The target is a CRISPR-associated protein from Methanosarcinaceae, with the sequence: MKYWLAFIGSSPFAVINTIWAACREESYVPEHVKFLTNRELKEEWKDTIGNWVPTLLEKYGVIDPLYSTENIVETDFQMIHNKYRSLLSEIGENDEVAVDITPGRKYMSAISMEVGLEMGVDHVYYMHLSDNRYQNSPYPLIPKHRHALIDMKKEFYDNTSVGEDE

The starting design is a 70-residue minibinder of three helices, with the sequence: MSIEEILEKIAKEFLDDFLEIFETQDDVESFLEKIKKRLKEALGDDLNEENIKKFIFILFNFVMKELKKQ

Computed backbone of the complex, before any changes:
């Protein structure tokens, strides 16, 4: 099963855009999406993400996508770190996991990168925008040359290892 | 008519065009210019970053609702 783990910040497009790019550009289509969200974020906003993300995944062929959220307190860094690690530890060794470092505050991205790499996730996605005019635009309304999906693990951390062939 | 009601009316005008761009991502800049022109005509001095952001949110919600039907 393919998993997606990310924080939800104040920008819903930062959340859905990276998933969308992974689906379209990388053929990584999550079947189970888990979000960490600020307890104080408006419920309307959480409900909106909860409608958008499953609808997108269904468009890419997922039957009955699994969607869940966990509340965090943004200033409780130890809680956030522990919860992020706990969520990743629940995912089986035969499953694929992508973490998304695009949404949320800088420290959340740092936690996602650190813990994701330590626990051997399959992908670490980052959506780069070359033009801030599009920071509040959905993925299809961002010109192709103004964004880039980067798999940080593949680009900078994975290498082809064939040590056992020696 | 409230600003939000105006934005909803205009968003419905652009729904089909967005659905086409959704599939191809071609002509996005031209589409965005049409939106800016239409919003300026309807809102005049009330056009600002917040109302553009609200419009995009409304339009996208209509698109996602339409995708759920298909």

The site on the target combines a hydrophobic surface, formed by the helical residues Phe13, Ile16, Trp20, Trp45, Trp52 and Leu56, with a stretch that includes Asn136, Pro138, Tyr139, Pro140 and Leu141. Arg24, Glu58 and Lys59 contribute charge. All structures and outcomes described here are computed, and none rests on a binding measurement. Mutations are always in the binder, and the contact partners named for them belong to the target.

The first mutant combines Val28Met, Lys53Phe and Leu67Glu. In the starting design, Val28 rests on target Leu141 and Pro143, Lys53 on Asn136, and Leu67 on Lys59. Computed binding goes down sharply. Phe53 reaches target Phe13 and Trp45 and Glu67 pairs with Lys59, but Met28 shifts toward Pro140, and binder Thr24 and Gln25 lose hydrogen bonds. The binder may be seated less well, although no single mutation can be blamed.

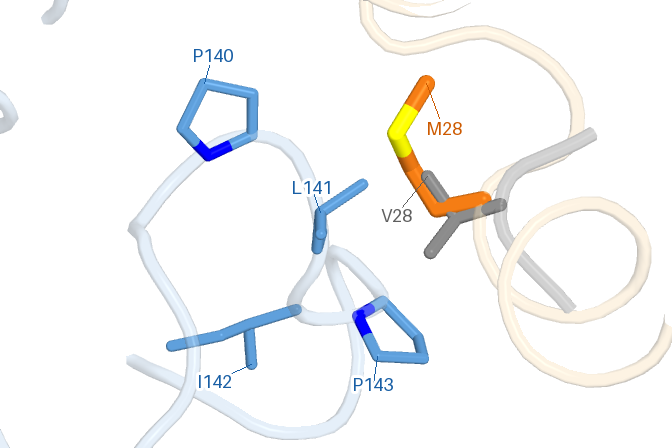
Val28Met beside target Pro140, Leu141 and Pro143, with the old side chain in gray, the new one in orange and target residues in blue. Throughout, dashed lines are the polar contacts of just the one model drawn; only those that persist from model to model count as bonds in the text.

Gln25Phe and Asp26Lys alter the loop after helix 1. Gln25 hydrogen-bonds to target Arg24 and the backbone of Tyr139 and Ile142, while Asp26 only grazes Lys144. This mutant is expected to be a much stronger binder and becomes the working design. Phe25 lies against target Arg24, Tyr139 and Pro140, whereas Lys26 has no lasting partner. Aromatic packing probably outweighs the lost hydrogen bonds, though the two mutations are not tested separately.

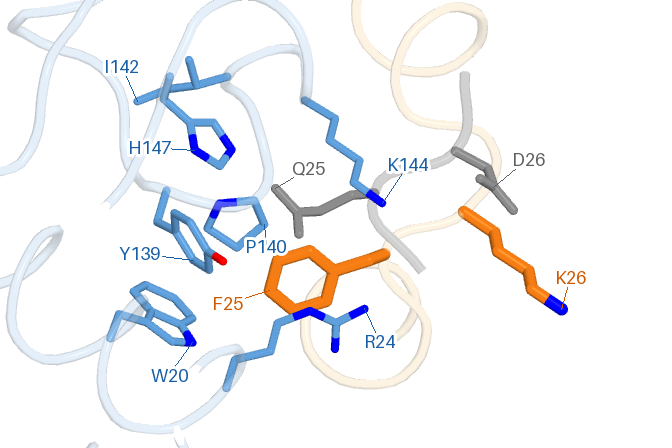
Gln25Phe and Asp26Lys near target Arg24, Tyr139, Pro140 and Lys144.

The next mutant carries Glu23Gln, Val28Leu and Phe60Trp. Glu23 forms a salt bridge with target Lys59, Val28 touches Leu141, and Phe60 sits among Phe13, Ile16, Trp20, Trp52 and Pro138. The set is predicted to destabilize the complex severely. The binder cannot be placed reliably, so its new contacts are unknown. One possibility is that tryptophan is too bulky for the space around position 60.

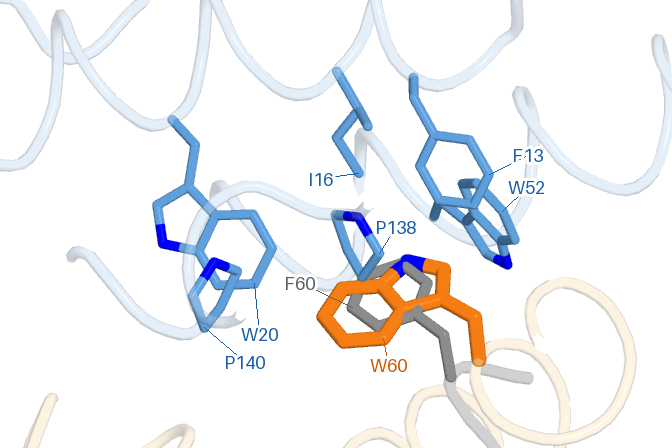
Phe60Trp with target Phe13, Ile16, Trp20, Trp52 and Pro138.

Val28Glu and Lys68Arg replace the valine on target Leu141 and a lysine that brushes Asn51 and Thr55. A weaker binder is expected. Glu28 still meets Leu141, and Arg68 settles against both of the lysine's neighbors, hydrogen-bonding to Asn51. These contacts do not explain the decline.

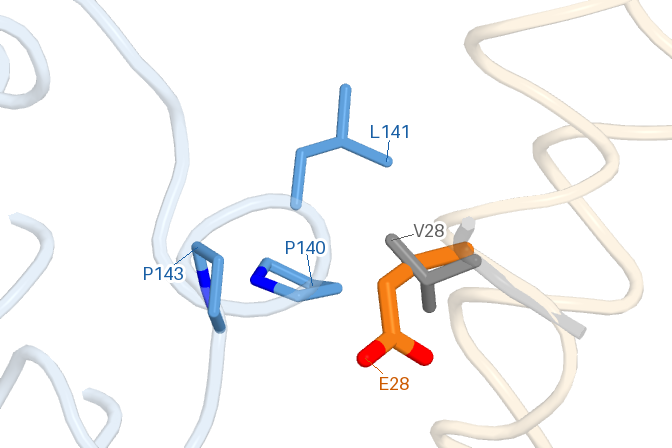
Val28Glu beside target Pro140, Leu141 and Pro143.

Phe57Leu and Phe60Met exchange two rings on helix 3, the first lying against target Trp45, Thr48 and Trp52, the second in the pocket lined by Ile16 and Trp20. Computed binding is essentially unchanged, and both phenylalanines stay in the working design. Met60 keeps target Trp20, Trp52 and Pro138, while Leu57 meets Phe13, Trp45 and Trp52. Sizable aliphatic side chains can apparently substitute for the rings.

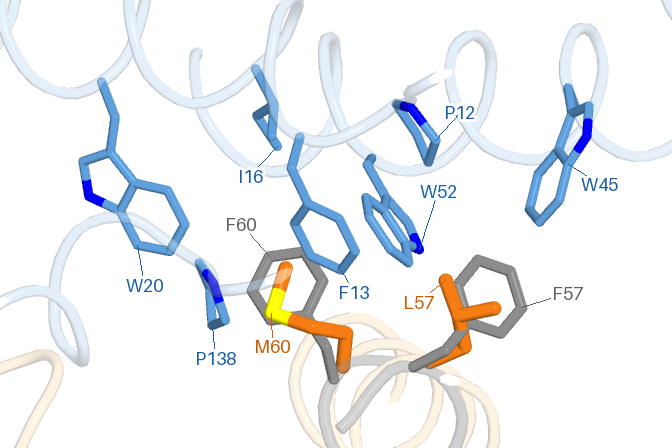
Phe60Met and Phe57Leu among target Phe13, Trp20, Trp45, Trp52 and Pro138.

Phe22Ile, Lys53Asn and Leu67Ile follow. Phe22, on helix 1, contacts target Trp20 and Lys59, Lys53 lies on Asn136, and Leu67 now scarcely reaches Thr55. Together they are predicted to stabilize the complex, and all three enter the working design. Ile22 adds target Pro140 to the old contacts, Asn53 stays on Asn136, and Ile67 fits against Thr55 and Lys59. Closer packing by the isoleucines is a plausible cause, but the credit belongs to the set.

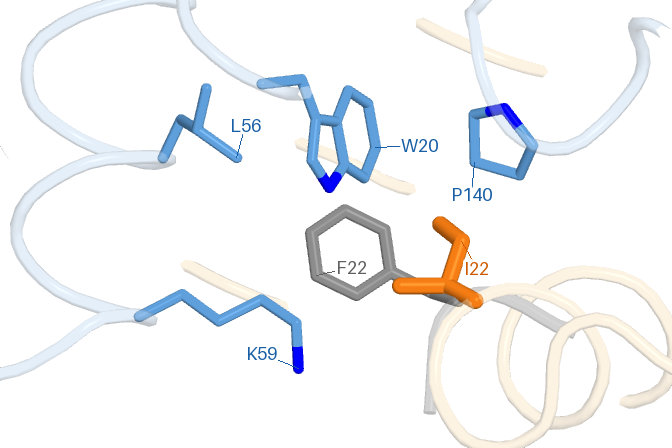
Phe22Ile with target Trp20, Leu56, Lys59 and Pro140.

Val28Glu returns, now with Lys36Arg. Val28 touches target Leu141, and Lys36 has no regular partner. The pair is expected neither to help nor to hurt, and is not kept. Glu28 spans target Leu141 and Pro143 while Arg36 remains free, suggesting that the glutamate's methylene groups can supply the modest packing needed here.

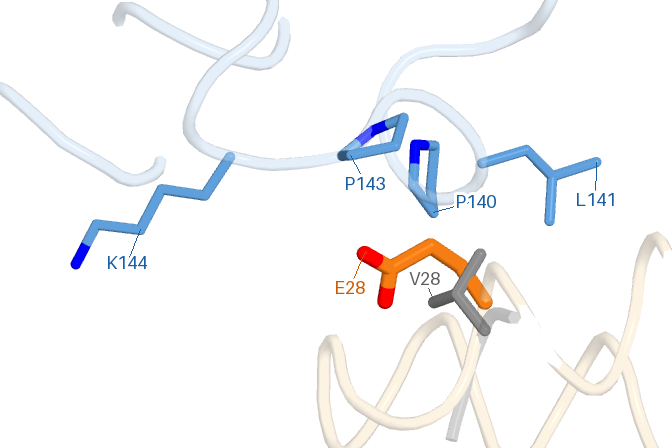
Val28Glu near target Leu141, Pro143 and Lys144.

Ile22Ser, Glu23Phe and Ile67Val all involve neighbors of target Lys59. Ile22 also touches Trp20 and Pro140, Glu23 supplies the salt bridge, and Ile67 extends to Thr55. Computed binding goes down. Ser22 retains only Trp20, Phe23 trades the charge pair for packing on Trp20 and Lys59, and Val67 keeps the same partners. The loss of nonpolar bulk at position 22 is a likely contributor.

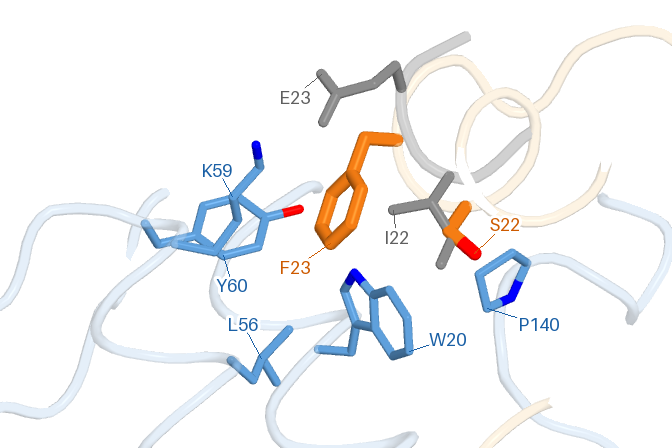
Ile22Ser and Glu23Phe beside target Trp20, Lys59 and Pro140.

On helix 3, Ile56Ala, Phe60Val and Lys68Tyr come together. Ile56 covers target Pro138 and Leu141, Phe60 occupies its pocket, and Lys68 now forms a salt bridge with Glu58. The combination is expected to hurt. Ala56 reaches only Pro138, Val60 only Trp52 and Pro138, and Tyr68 takes over Thr55 and Lys59 from binder Ile67. The two smaller side chains probably leave the hydrophobic surface poorly covered.

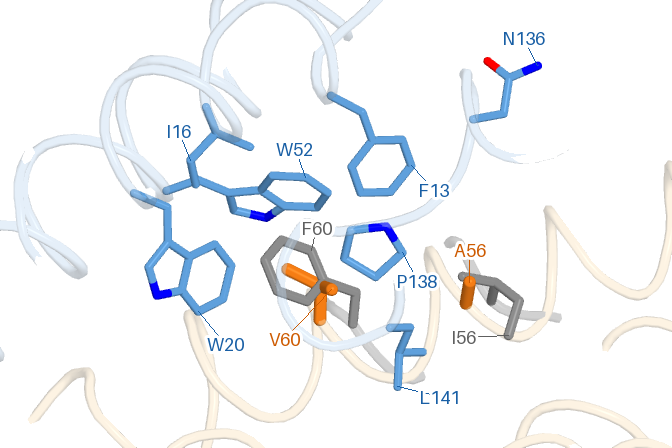
Phe60Val and Ile56Ala with target Phe13, Trp20, Trp52, Pro138 and Leu141.

Asn61Asp and Lys68Arg change two polar residues. Asn61 both leans on and hydrogen-bonds to target Trp52, and Lys68 pairs with Glu58. The predicted stability of the complex holds level, so the working design stands. Asp61 preserves the bond to Trp52, presumably by accepting from the indole NH, and Arg68 exchanges the salt bridge for a hydrogen bond to Asn51.

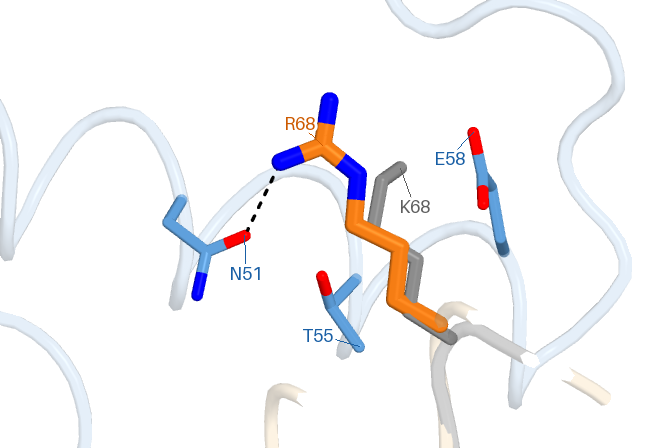
Lys68Arg near target Asn51, Thr55 and Glu58.

Lys12Glu, Val28Glu and Glu33Lys redistribute charge on the first two helices. Of the original residues, only Val28 consistently touches the target, at Leu141. Computed binding stays about where it was. Glu28 again adds target Pro143, and the two charge reversals probably matter little because neither engages the site.

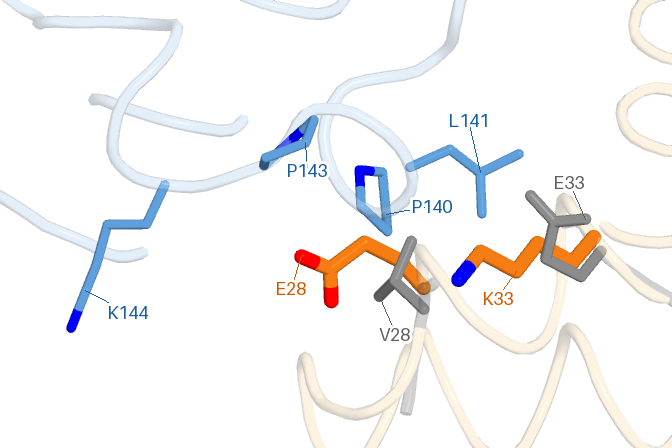
Val28Glu and Glu33Lys with target Leu141, Pro143 and Lys144.

Phe18Leu is then paired with Asn61Asp. Phe18 lies across target Pro138, Pro140 and Leu141, and Asn61 bonds to Trp52. The mutant is expected to bind about as well as the working design. Leu18 keeps only Leu141, while Asp61 maintains the hydrogen bond. The ring's contacts with the prolines therefore seem dispensable in this setting.

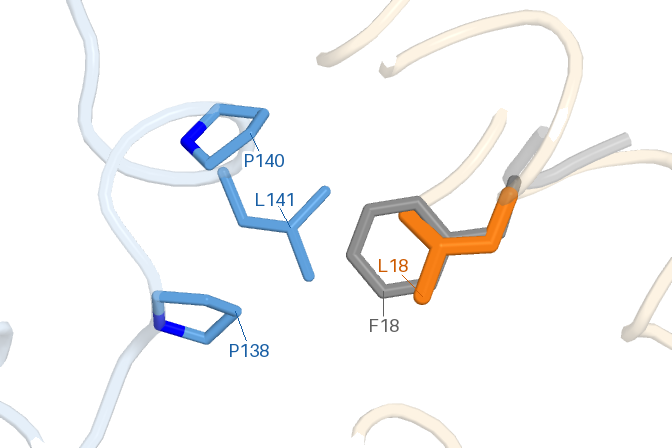
Phe18Leu beside target Pro138, Pro140 and Leu141.

Lys9Glu and Lys68Arg replace a lysine with no stable target contact and the one paired with target Glu58. No appreciable change in binding is predicted. Glu9 stays unengaged and Arg68 again bonds to target Asn51, so one polar contact appears to be worth about as much as the other.

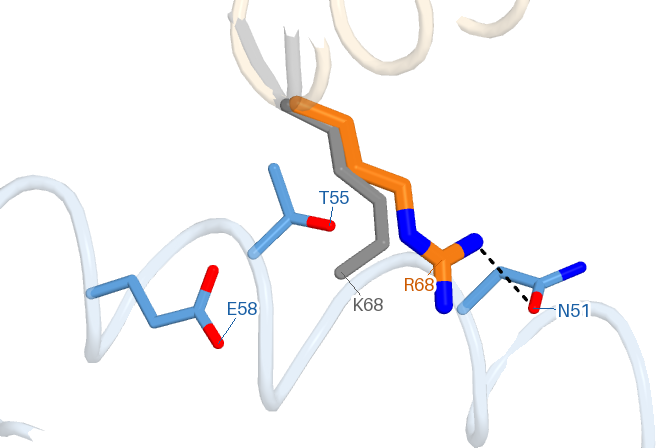
Lys68Arg with target Asn51, Thr55 and Glu58.

In the mutant with Phe25Ile and Phe57Met, the residues replaced are the loop ring on target Arg24, Tyr139 and Pro140 and the helix 3 ring on Phe13, Trp45, Thr48 and Trp52. It is expected to be a weaker binder. Ile25 loses Pro140, and Met57 loses Trp45 and Thr48. Thinner packing at either position could be responsible.

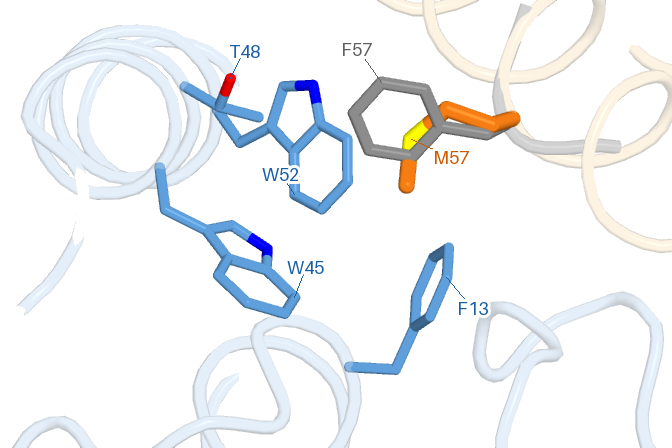
Phe57Met among target Phe13, Trp45, Thr48 and Trp52.

Glu23Asp and Val28Asp put short acidic side chains in place of the partners of target Lys59 and Leu141. Computed binding hardly moves. Neither aspartate holds a contact, although binder Phe25 gains packing on target Trp20 and a backbone hydrogen bond to Lys144. The original contacts may be minor, or the loop may compensate for them.

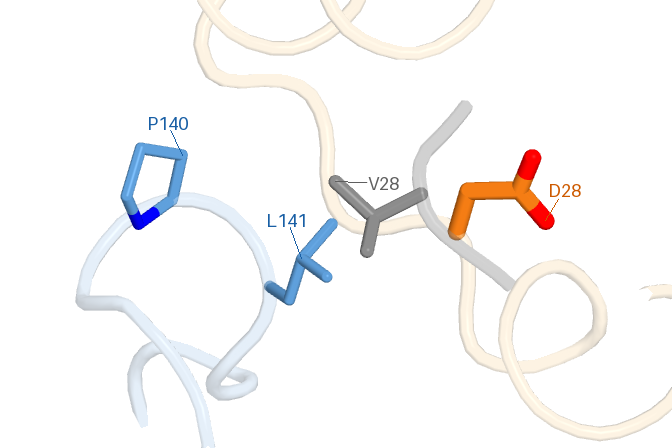
Val28Asp near target Pro140 and Leu141.

Ile22Val and Phe60Pro affect two residues that share target Trp20. Ile22 also meets Lys59 and Pro140, and Phe60 the rest of its pocket. The pair is predicted to destabilize the complex greatly. Val22 loses Pro140, Pro60 loses Ile16 and Trp20, and binder Asn53, Ile56 and Phe57 each give up a partner. Proline lacks the amide hydrogen that a helix needs, so it probably distorts helix 3 as well as underfilling the pocket.

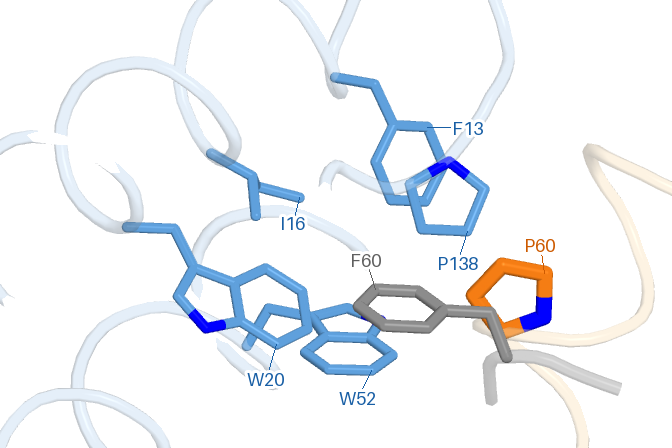
Phe60Pro with target Phe13, Ile16, Trp20, Trp52 and Pro138.

Glu23Ser is combined with Phe25Ile, changing the salt bridge to target Lys59 and the ring on Arg24, Tyr139 and Pro140. Computed binding goes down. Ser23 only skims Arg24, which is also the sole remaining partner of Ile25. Since the salt bridge was lost earlier without a net penalty, and both Ile25 mutants decline, the missing ring is the likelier cause.

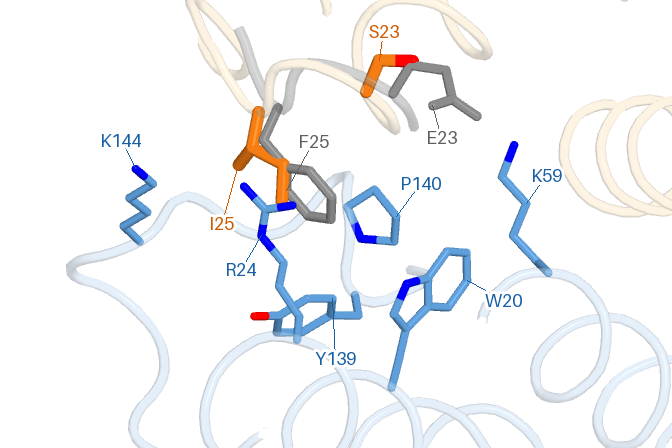
Phe25Ile and Glu23Ser near target Arg24, Lys59, Tyr139 and Pro140.

Ile21Pro and Asn61Thr replace a helix 1 residue in marginal contact with target Pro140 and Leu141, and the asparagine bonded to Trp52. They are expected to hurt badly. Pro21 makes no persistent contact, and Thr61 hardly reaches Trp52, losing the hydrogen bond. A disturbed helix, the lost bond, or both may account for the effect.

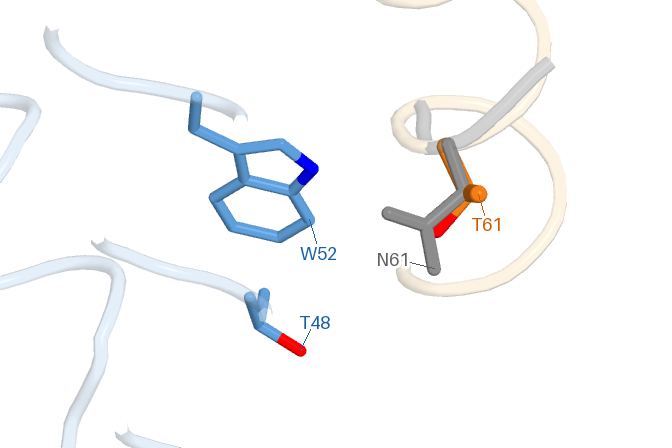
Asn61Thr beside target Thr48 and Trp52.

Phe25Tyr and Leu32Asn add polarity to the ring on target Arg24, Tyr139 and Pro140 and to a helix 2 position that just grazes Leu141. Computed binding is about the same, and neither is adopted. Tyr25 keeps the ring's packing and hydrogen-bonds to target Trp20, while Asn32 bonds to the backbone of Leu141. The new bonds may only repay the cost of removing these groups from water.

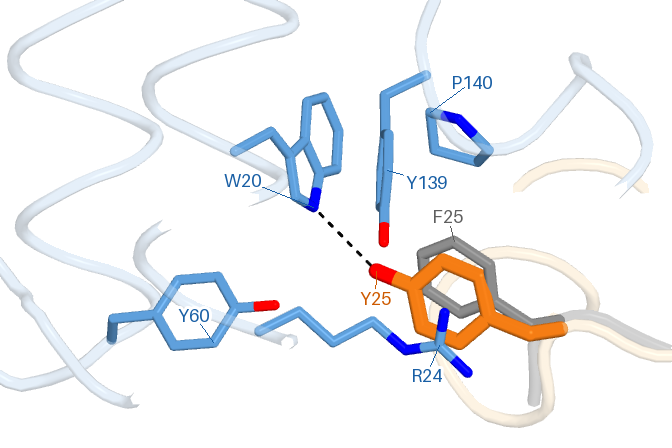
Phe25Tyr with target Trp20, Arg24, Tyr139 and Pro140.

The best design overall carries Phe22Ile, Gln25Phe, Asp26Lys, Lys53Asn and Leu67Ile. Its interface is modelled with confidence, and it is expected to be a much stronger binder than the starting design. Its sequence is: MSIEEILEKIAKEFLDDFLEIIETFKDVESFLEKIKKRLKEALGDDLNEENINKFIFILFNFVMKEIKKQ

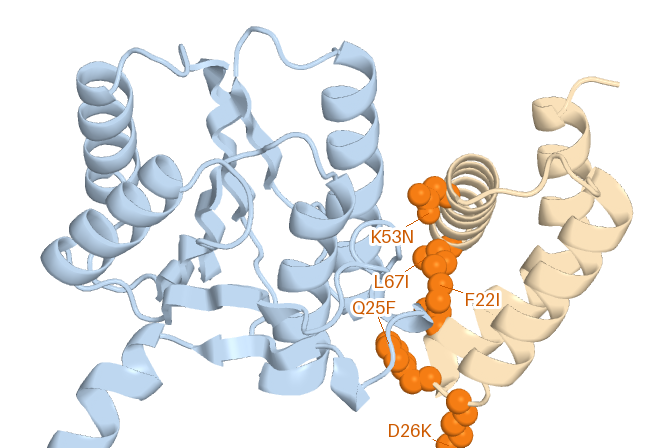
The final complex, with the target in pale blue, the binder in pale orange and the side chains that differ from the start as orange spheres.

For this target, the predictions favor broad hydrophobic packing presented by intact helices. Binder positions 57 and 60 cover the surface around target Phe13, Trp20, Trp45 and Trp52, and phenylalanine suits both, with Leu57 and Met60 tolerated as a pair. Position 25 favors phenylalanine or tyrosine against target Arg24, Tyr139 and Pro140. Isoleucines at positions 22 and 67 fit around target Lys59, and asparagine or aspartate at 61 preserves the hydrogen bond to target Trp52. Binder Phe18, Phe31, Ile56 and Met64 complete the nonpolar face, although leucine is tolerated at 18, and positions 31 and 64 are never varied.

The salt bridges from binder positions 23 and 68 appear replaceable, and charge changes away from the site bring no predicted gain. The predictions disfavor designs with proline in the contacting helices, tryptophan or valine at 60, isoleucine at 25, or very small residues at 22 and 56. Because these mutations are always made alongside others, each preference remains an inference from the combinations tried.